# Fitting an antibody to a Vibrio DUF2799 protein

This largely helical site on a Vibrio DUF2799 domain-containing protein poses a mixed chemical problem. A binder must cover aromatic and aliphatic side chains while replacing the hydrogen bonds that nearby polar groups make with water.

Target: MKKLLWLVLLGGCANIDMPPTGSPSAWQAFGVQQGEQGKLKITQAQMLKQDEQGLMDEQLYQAYSQGYEQGRQQYCQQSAYLLGVSGKYYLGVCDDINIWFRQDYASGRHSTAGEL

Starting antibody Fv: VH: QVQLVQSGAEVKKPGASVKVSCKASGYNINDNLINWMRQAPGQGLEWMGWILPIVDLTKYADKFQGRVTFTLDTSISTAYMELSRLRSDDTAVYYCARPKGNGPVIAYWGQGTLVTVSS VL: DVVMTQSPLSLPVTLGQPASISCRSSQSLQDEFGVNILHWYLQKPGQSPQLLIYKGSYRASGVPDRFSGSGSGTDFTLKISRVEAEDVGVYYCMQDYHAPYTFGQGTKLEIK

Here is the predicted structure of the unmutated complex.
Amino acid sequence: MKKLLWLVLLGGCANIDMPPTGSPSAWQAFGVQQGEQGKLKITQAQMLKQDEQGLMDEQLYQAYSQGYEQGRQQYCQQSAYLLGVSGKYYLGVCDDINIWFRQDYASGRHSTAGEL
Amino acid sequence: QVQLVQSGAEVKKPGASVKVSCKASGYNINDNLINWMRQAPGQGLEWMGWILPIVDLTKYADKFQGRVTFTLDTSISTAYMELSRLRSDDTAVYYCARPKGNGPVIAYWGQGTLVTVSS
Amino acid sequence: DVVMTQSPLSLPVTLGQPASISCRSSQSLQDEFGVNILHWYLQKPGQSPQLLIYKGSYRASGVPDRFSGSGSGTDFTLKISRVEAEDVGVYYCMQDYHAPYTFGQGTKLEIK
């Protein structure tokens, strides 16, 4: 009871909503969603630590990875400046494909510093 | 391709207001900021401010604060600049412009709108 | 406000010869990453401005490699290695580091 209530209170720790199926298409869609949100890519080892149903294998991870890259490419097409102005966090996922993304993000953060 | 097409030339009397439109195509107008600049005849360029659609935020150069208003109608992909209490020294070509890519660097410009203020 | 001062204001050049335009800012335009937040525009006769150089030294897409930008902090230079007839117009430096964003007065390049 107390351990279960503690896990519910730590819902953020269990917020990895991995697909409950062995479907490659479900795992690809999950990857797209994660990449489109600018989240860090999850390693296969990290997924295995949280794979309570034992579904994760190389096929599903490759589906996830393909979806993640697709979603990340889309995320990195947005205005980094607007992302910074809007006050959203940037986890650095675009730095390897756009050398200006972090600097433009920082410019956006600084552009509204005096407009509390 | 990204295009910014502005409304036509206007002639106004001192004390009036003018509203210049800037229709965006080739992108979702919510995806980037719109800057406004002006250029008096035979003079250089002057930045007036910008509007950020996604956060409903505007920034005006102090010189224009209180006389200029930027608005957006996303349903027709159009930005507006309204300048009130016009003076003869407000005669200029007015430009809308937006960045290219992910940063703030202005690269796409409208064709310009001549506003003439004459008594 | 950051004052941007260009020189010369008028620049007559012989076709095929180099040209150089100076831009000085009243405050440093270099950010915490060492990036110079200074850009160069060309306004050809009867046209809207077009971006040539951004962040001090990077050529915009489609800009010929005879255009180059250099400098840092408060002193910047635009160079044209060999002036062509299509280069005629007014050149502006512009900073968007400190609001209000400001332009230089312009340098009118003409073929003599």

Binder residues carry H: for the heavy chain or L: for the light, and target residues have no prefix. Numbering is sequential along each chain. All structures and outcomes here are computed, not measured. Each mutant is built on and compared with the baseline, the best design so far.

## Mutant 1

Problem: L:Ile37, in CDR-L1, grazes Gln103. How would you describe the impact of L:Ile37→Val on binding?

Solution: Positive, by prediction, and this becomes the baseline. Valine, one carbon smaller, also just brushes Gln103, so the contacts do not explain the gain.

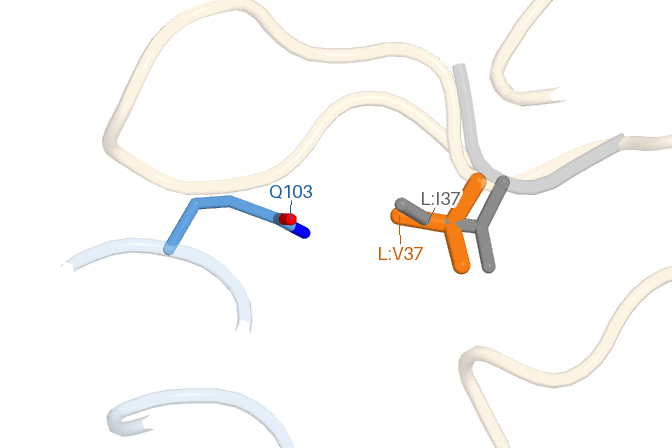
L:Ile37→Val beside Gln103, with the old side chain gray, the new one orange and the target blue. Dashes in these pictures mark polar contacts in a single prediction; a bond that most other predictions lack is treated as absent in the text.

## Mutant 2

Problem: Framework residue L:Tyr54 skims Trp100. L:Lys55 lies against that ring, hydrogen-bonds to Gln103 and forms a salt bridge with Asp104. Is L:Tyr54→Leu with L:Lys55→Val an improvement?

Solution: No, it is a large predicted step backward, with no reliable placement on the target. Valine cannot make lysine's polar contacts, a likely cause, though the tyrosine change may contribute.

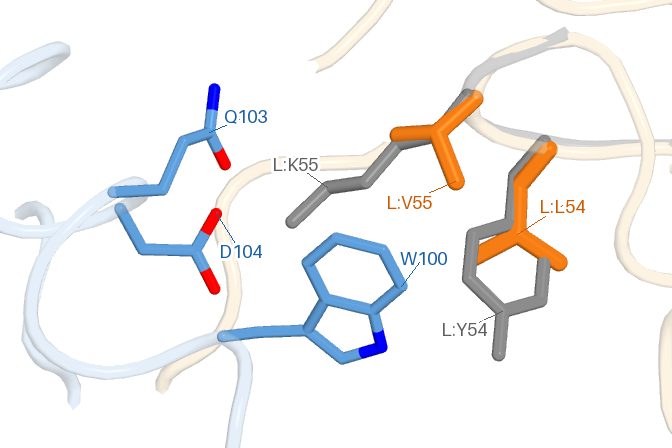
L:Tyr54→Leu and L:Lys55→Val, overlaid on the baseline pose near Trp100, Gln103 and Asp104.

## Mutant 3

Problem: H:Val55 just reaches Ser86. H:Asn102, in CDR-H3, hydrogen-bonds to Asn98 and the backbone of Cys76, Gln77 and Gln78, while its own backbone bonds to Ser79, Ala80 and Tyr81. What consequence do H:Val55→Phe and H:Asn102→Gln have for binding?

Solution: Predicted binding becomes stronger, and both changes carry forward. Phenylalanine covers Leu82, Val85 and Ser86. Glutamine keeps the hydrogen bonds and rests against Phe101, as asparagine does in the starting design. Burying more nonpolar surface probably helps, but neither change is tested alone.

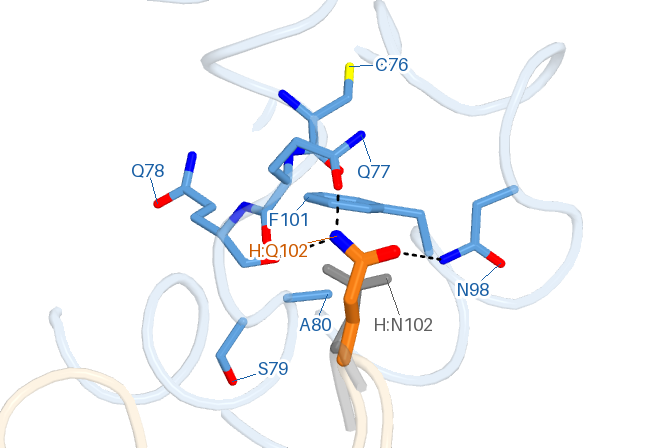
H:Asn102→Gln among Cys76 through Ala80, Asn98 and Phe101.

## Mutant 4

Problem: H:Leu33 rests on Tyr81, and L:Phe33 on Arg102, Gln103 and Ala106. How would you describe the impact of H:Leu33→Pro with L:Phe33→Trp?

Solution: Negligible in the model, so the baseline stays. Proline touches Leu82 as well as Tyr81, but tryptophan loses Gln103, and the hydrogen bond from L:Tyr101 to Tyr81 disappears. Gains and losses may cancel.

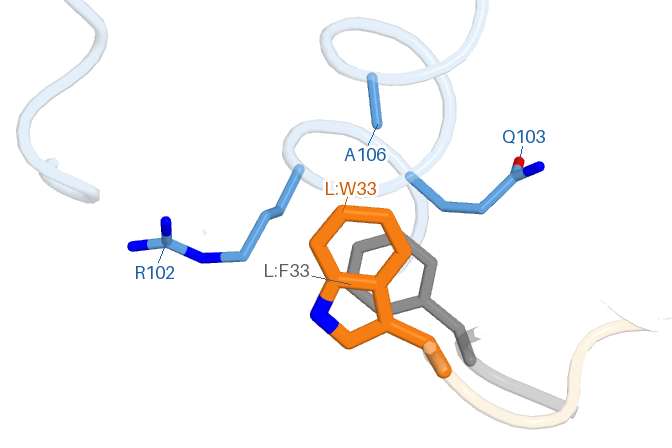
L:Phe33→Trp beside Arg102, Gln103 and Ala106.

## Mutant 5

Problem: H:Leu33 contacts Tyr81, while H:Gly103 lightly touches Tyr81 and Asp104. Does H:Leu33→Met with H:Gly103→Lys improve on the baseline?

Solution: No, the prediction is far worse and gives no dependable complex. Lysine may crowd the interface or distort a loop that relies on glycine's flexibility, although methionine could share the blame.

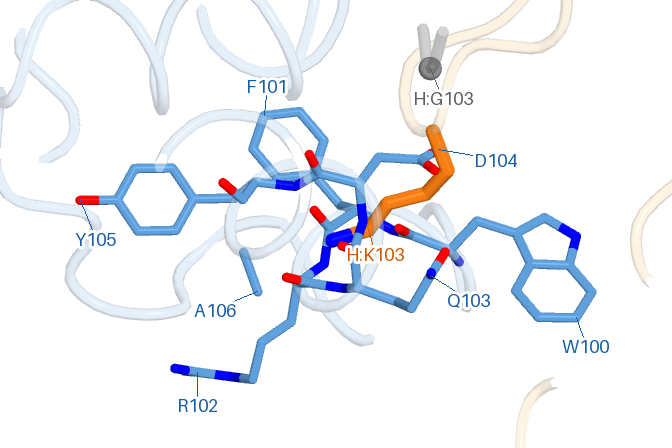
H:Gly103→Lys, overlaid on the baseline pose near Trp100 through Ala106.

## Mutant 6

Problem: L:Val37 brushes Gln103, and L:Lys55 engages Trp100, Gln103 and Asp104. What do L:Val37→Leu and L:Lys55→Val do to binding?

Solution: Modelled binding becomes much weaker, and the binder's position is uncertain. Both mutants containing L:Lys55→Val fare badly, which points to the lysine's charge and reach without isolating them. Extra bulk at L:37 may also hurt, since isoleucine trails valine there.

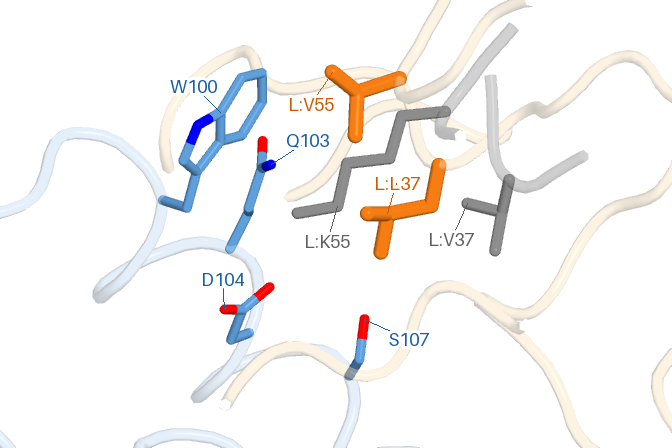
L:Val37→Leu and L:Lys55→Val near Trp100, Gln103, Asp104 and Ser107.

## Mutant 7

Problem: L:Tyr97, in CDR-L3, makes only glancing contact with His110. How would you describe the impact of L:Tyr97→Glu?

Solution: Strongly negative, by prediction. Glutamate finds no lasting partner on the target, and H:Lys59 loses its hydrogen bond to the Ser111 backbone. The ring may support neighbouring binder residues in a way that a carboxylate cannot.

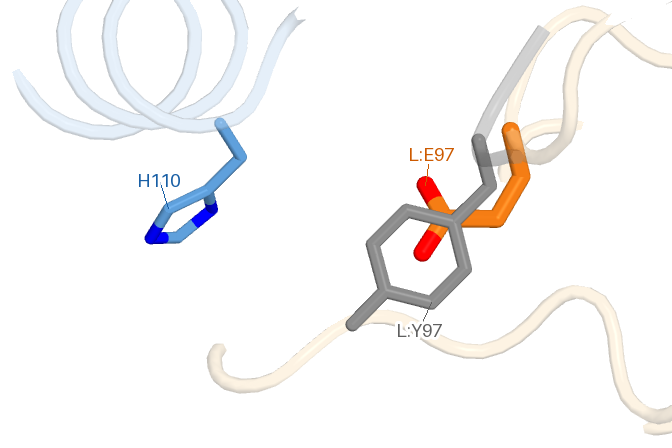
L:Tyr97→Glu beside His110.

## Mutant 8

Problem: H:Phe55 covers Leu82, Val85 and Ser86, while L:Val35 sits against Trp100 and Gln103. Is H:Phe55→Leu with L:Val35→Gly an improvement?

Solution: No, it is a major computed setback, with no trustworthy binding geometry. Both changes remove nonpolar surface, and glycine may also loosen CDR-L1. Their effects cannot be separated here.

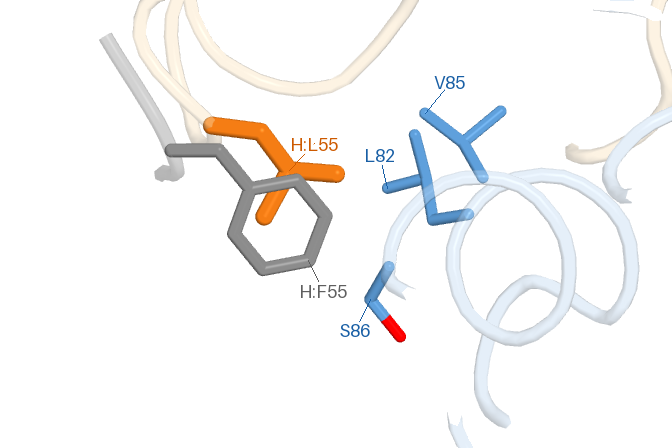
H:Phe55→Leu beside Leu82, Val85 and Ser86.

## Mutant 9

Problem: L:Val35 presents a compact, branched side chain to Trp100 and Gln103. What consequence does L:Val35→Trp have on its own?

Solution: Binding is expected to become far weaker, and no convincing pose emerges. The large indole probably does not fit the space that valine occupies.

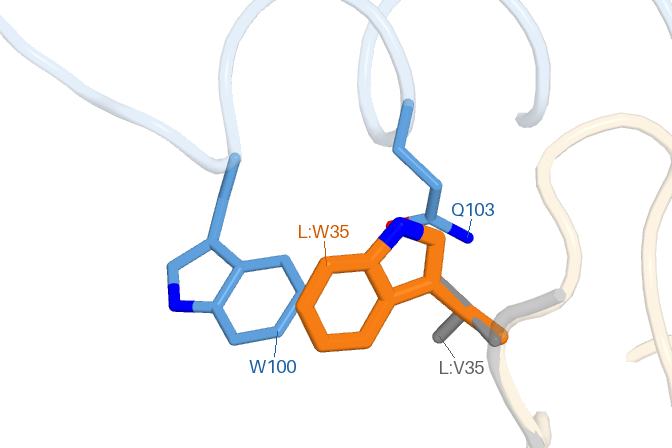
L:Val35→Trp, overlaid on the baseline pose near Trp100 and Gln103.

## Mutant 10

Problem: H:Leu33 leans on Tyr81, and H:Trp50 skims Tyr81 and Ser111. How would you describe the impact of H:Leu33→Val with H:Trp50→Phe?

Solution: Negative, the model suggests. Valine still meets Tyr81 and phenylalanine still grazes it, but the touch on Ser111 goes, as does the L:Tyr101 hydrogen bond to Tyr81. Two smaller side chains may hold the target's ring less precisely.

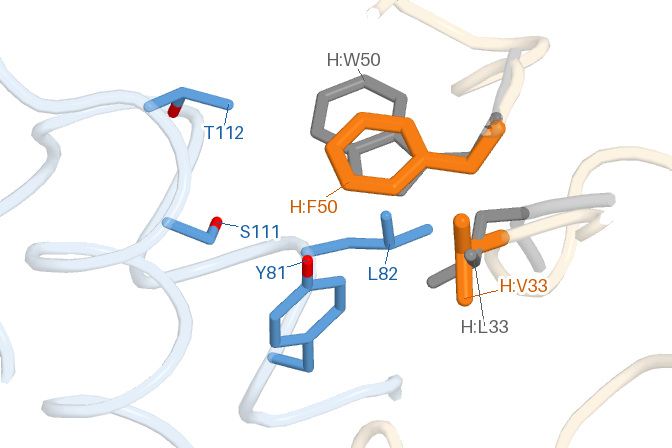
H:Leu33→Val and H:Trp50→Phe near Tyr81, Leu82, Ser111 and Thr112.

## Mutant 11

Problem: H:Pro104, in CDR-H3, lies against Tyr81. Is H:Pro104→Ser better than the baseline?

Solution: No, it is predicted to be much worse, and the complex cannot be modelled with confidence. Proline probably supplies both a nonpolar face for Tyr81 and loop stiffness, neither of which serine offers.

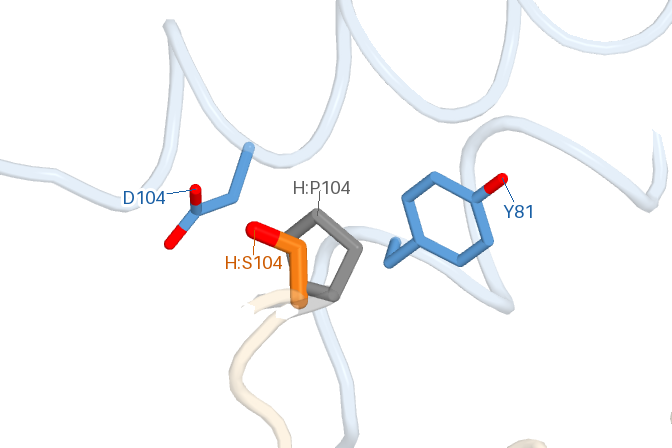
H:Pro104→Ser, overlaid on the baseline pose near Tyr81 and Asp104.

## Mutant 12

Problem: H:Gln102 hydrogen-bonds along Cys76 through Tyr81 and to Asn98, and touches Phe101. L:Val35 contacts Trp100 and Gln103. What happens to binding with H:Gln102→Leu and L:Val35→Ser?

Solution: Computed binding weakens sharply, leaving the pose unresolved. Leucine cannot replace the amide's hydrogen bonds, and serine offers Trp100 little hydrophobic surface. Either loss could be responsible.

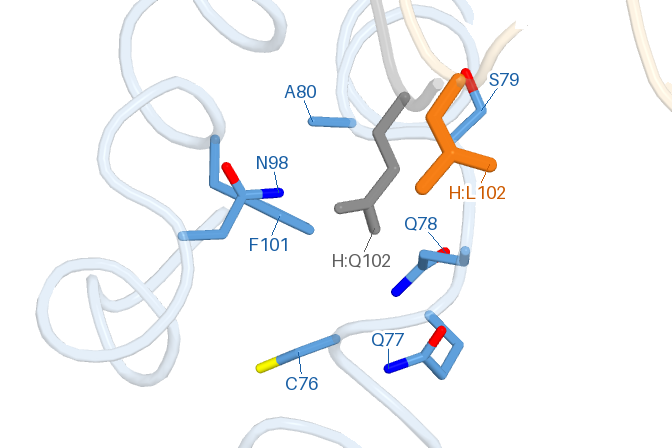
H:Gln102→Leu among Cys76 through Ala80, Asn98 and Phe101.

## Mutant 13

Problem: H:Leu52 rests on Leu82 and Val85, while L:Ala99 has no consistent target contact. How would you describe the impact of H:Leu52→Ile with L:Ala99→Phe?

Solution: Positive in the prediction, and both changes join the baseline. Isoleucine keeps the same partners, and phenylalanine reaches Ser111. That added contact is a plausible reason, though isoleucine's different branching may also help.

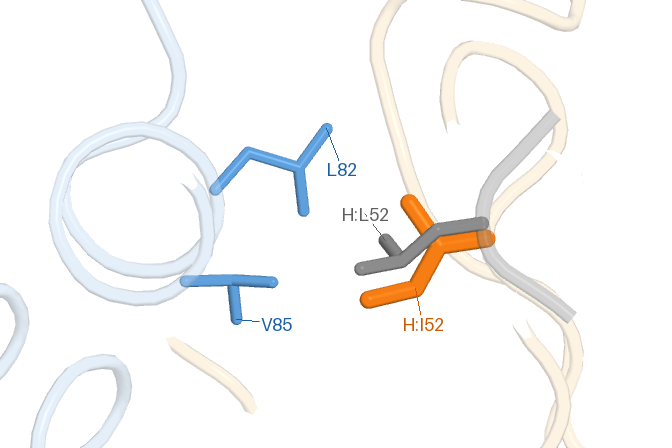
H:Leu52→Ile beside Leu82 and Val85.

## Mutant 14

Problem: H:Phe55 now contacts Leu116 along with Leu82, Val85 and Ser86. Is H:Phe55→Trp an improvement?

Solution: No, it is predicted to be on par, so phenylalanine stays. Tryptophan keeps Leu82, Val85 and Ser86 but loses Leu116, suggesting that the larger ring adds no useful coverage.

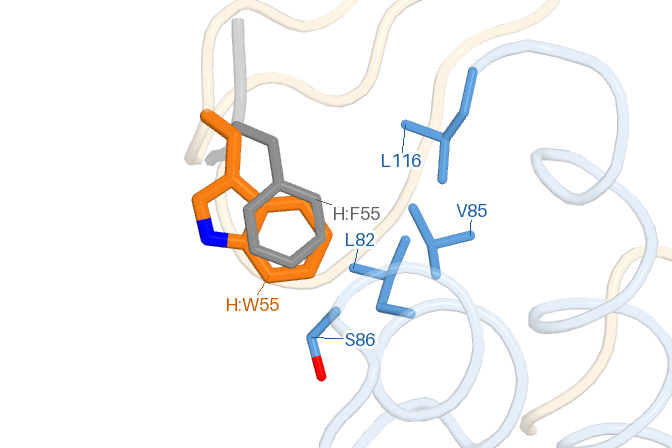
H:Phe55→Trp beside Leu82, Val85, Ser86 and Leu116.

## What this target wants

The best design overall is mutant 13: VH: QVQLVQSGAEVKKPGASVKVSCKASGYNINDNLINWMRQAPGQGLEWMGWIIPIFDLTKYADKFQGRVTFTLDTSISTAYMELSRLRSDDTAVYYCARPKGQGPVIAYWGQGTLVTVSS VL: DVVMTQSPLSLPVTLGQPASISCRSSQSLQDEFGVNVLHWYLQKPGQSPQLLIYKGSYRASGVPDRFSGSGSGTDFTLKISRVEAEDVGVYYCMQDYHFPYTFGQGTKLEIK

It carries L:Ile37→Val, H:Val55→Phe, H:Asn102→Gln, H:Leu52→Ile and L:Ala99→Phe. It ranks far above the start, with a moderately confident predicted interface.

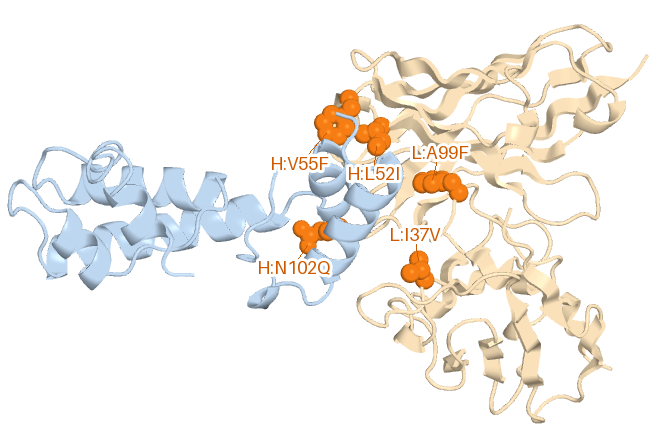
The final complex, with the target pale blue, the binder pale orange and side chains that differ from the start as orange spheres.

The predictions favor an amide at H:102 to bond with Asn98 and the backbone of Cys76 through Gln78. Around Tyr81 they favor H:Pro104, H:Leu33 and the hydroxyl of L:Tyr101. The Leu82 and Val85 patch suits an aliphatic residue at H:52 and an aromatic one at H:55, where phenylalanine is enough.

Along the helix bearing Trp100, Gln103 and Asp104, they favor a long, positive side chain at L:55, an aromatic ring at L:33 and compact valines at L:35 and L:37. Near Ser111, they favor L:Phe99 and the hydrogen bond from H:Lys59.

The clearest things to avoid, each predicted from a single change, are tryptophan at L:35, serine at H:104 and glutamate at L:97. Paired changes also argue, less directly, against removing the L:55 charge or the H:102 amide, shrinking L:35, putting lysine at H:103, or trimming the side chains around Tyr81.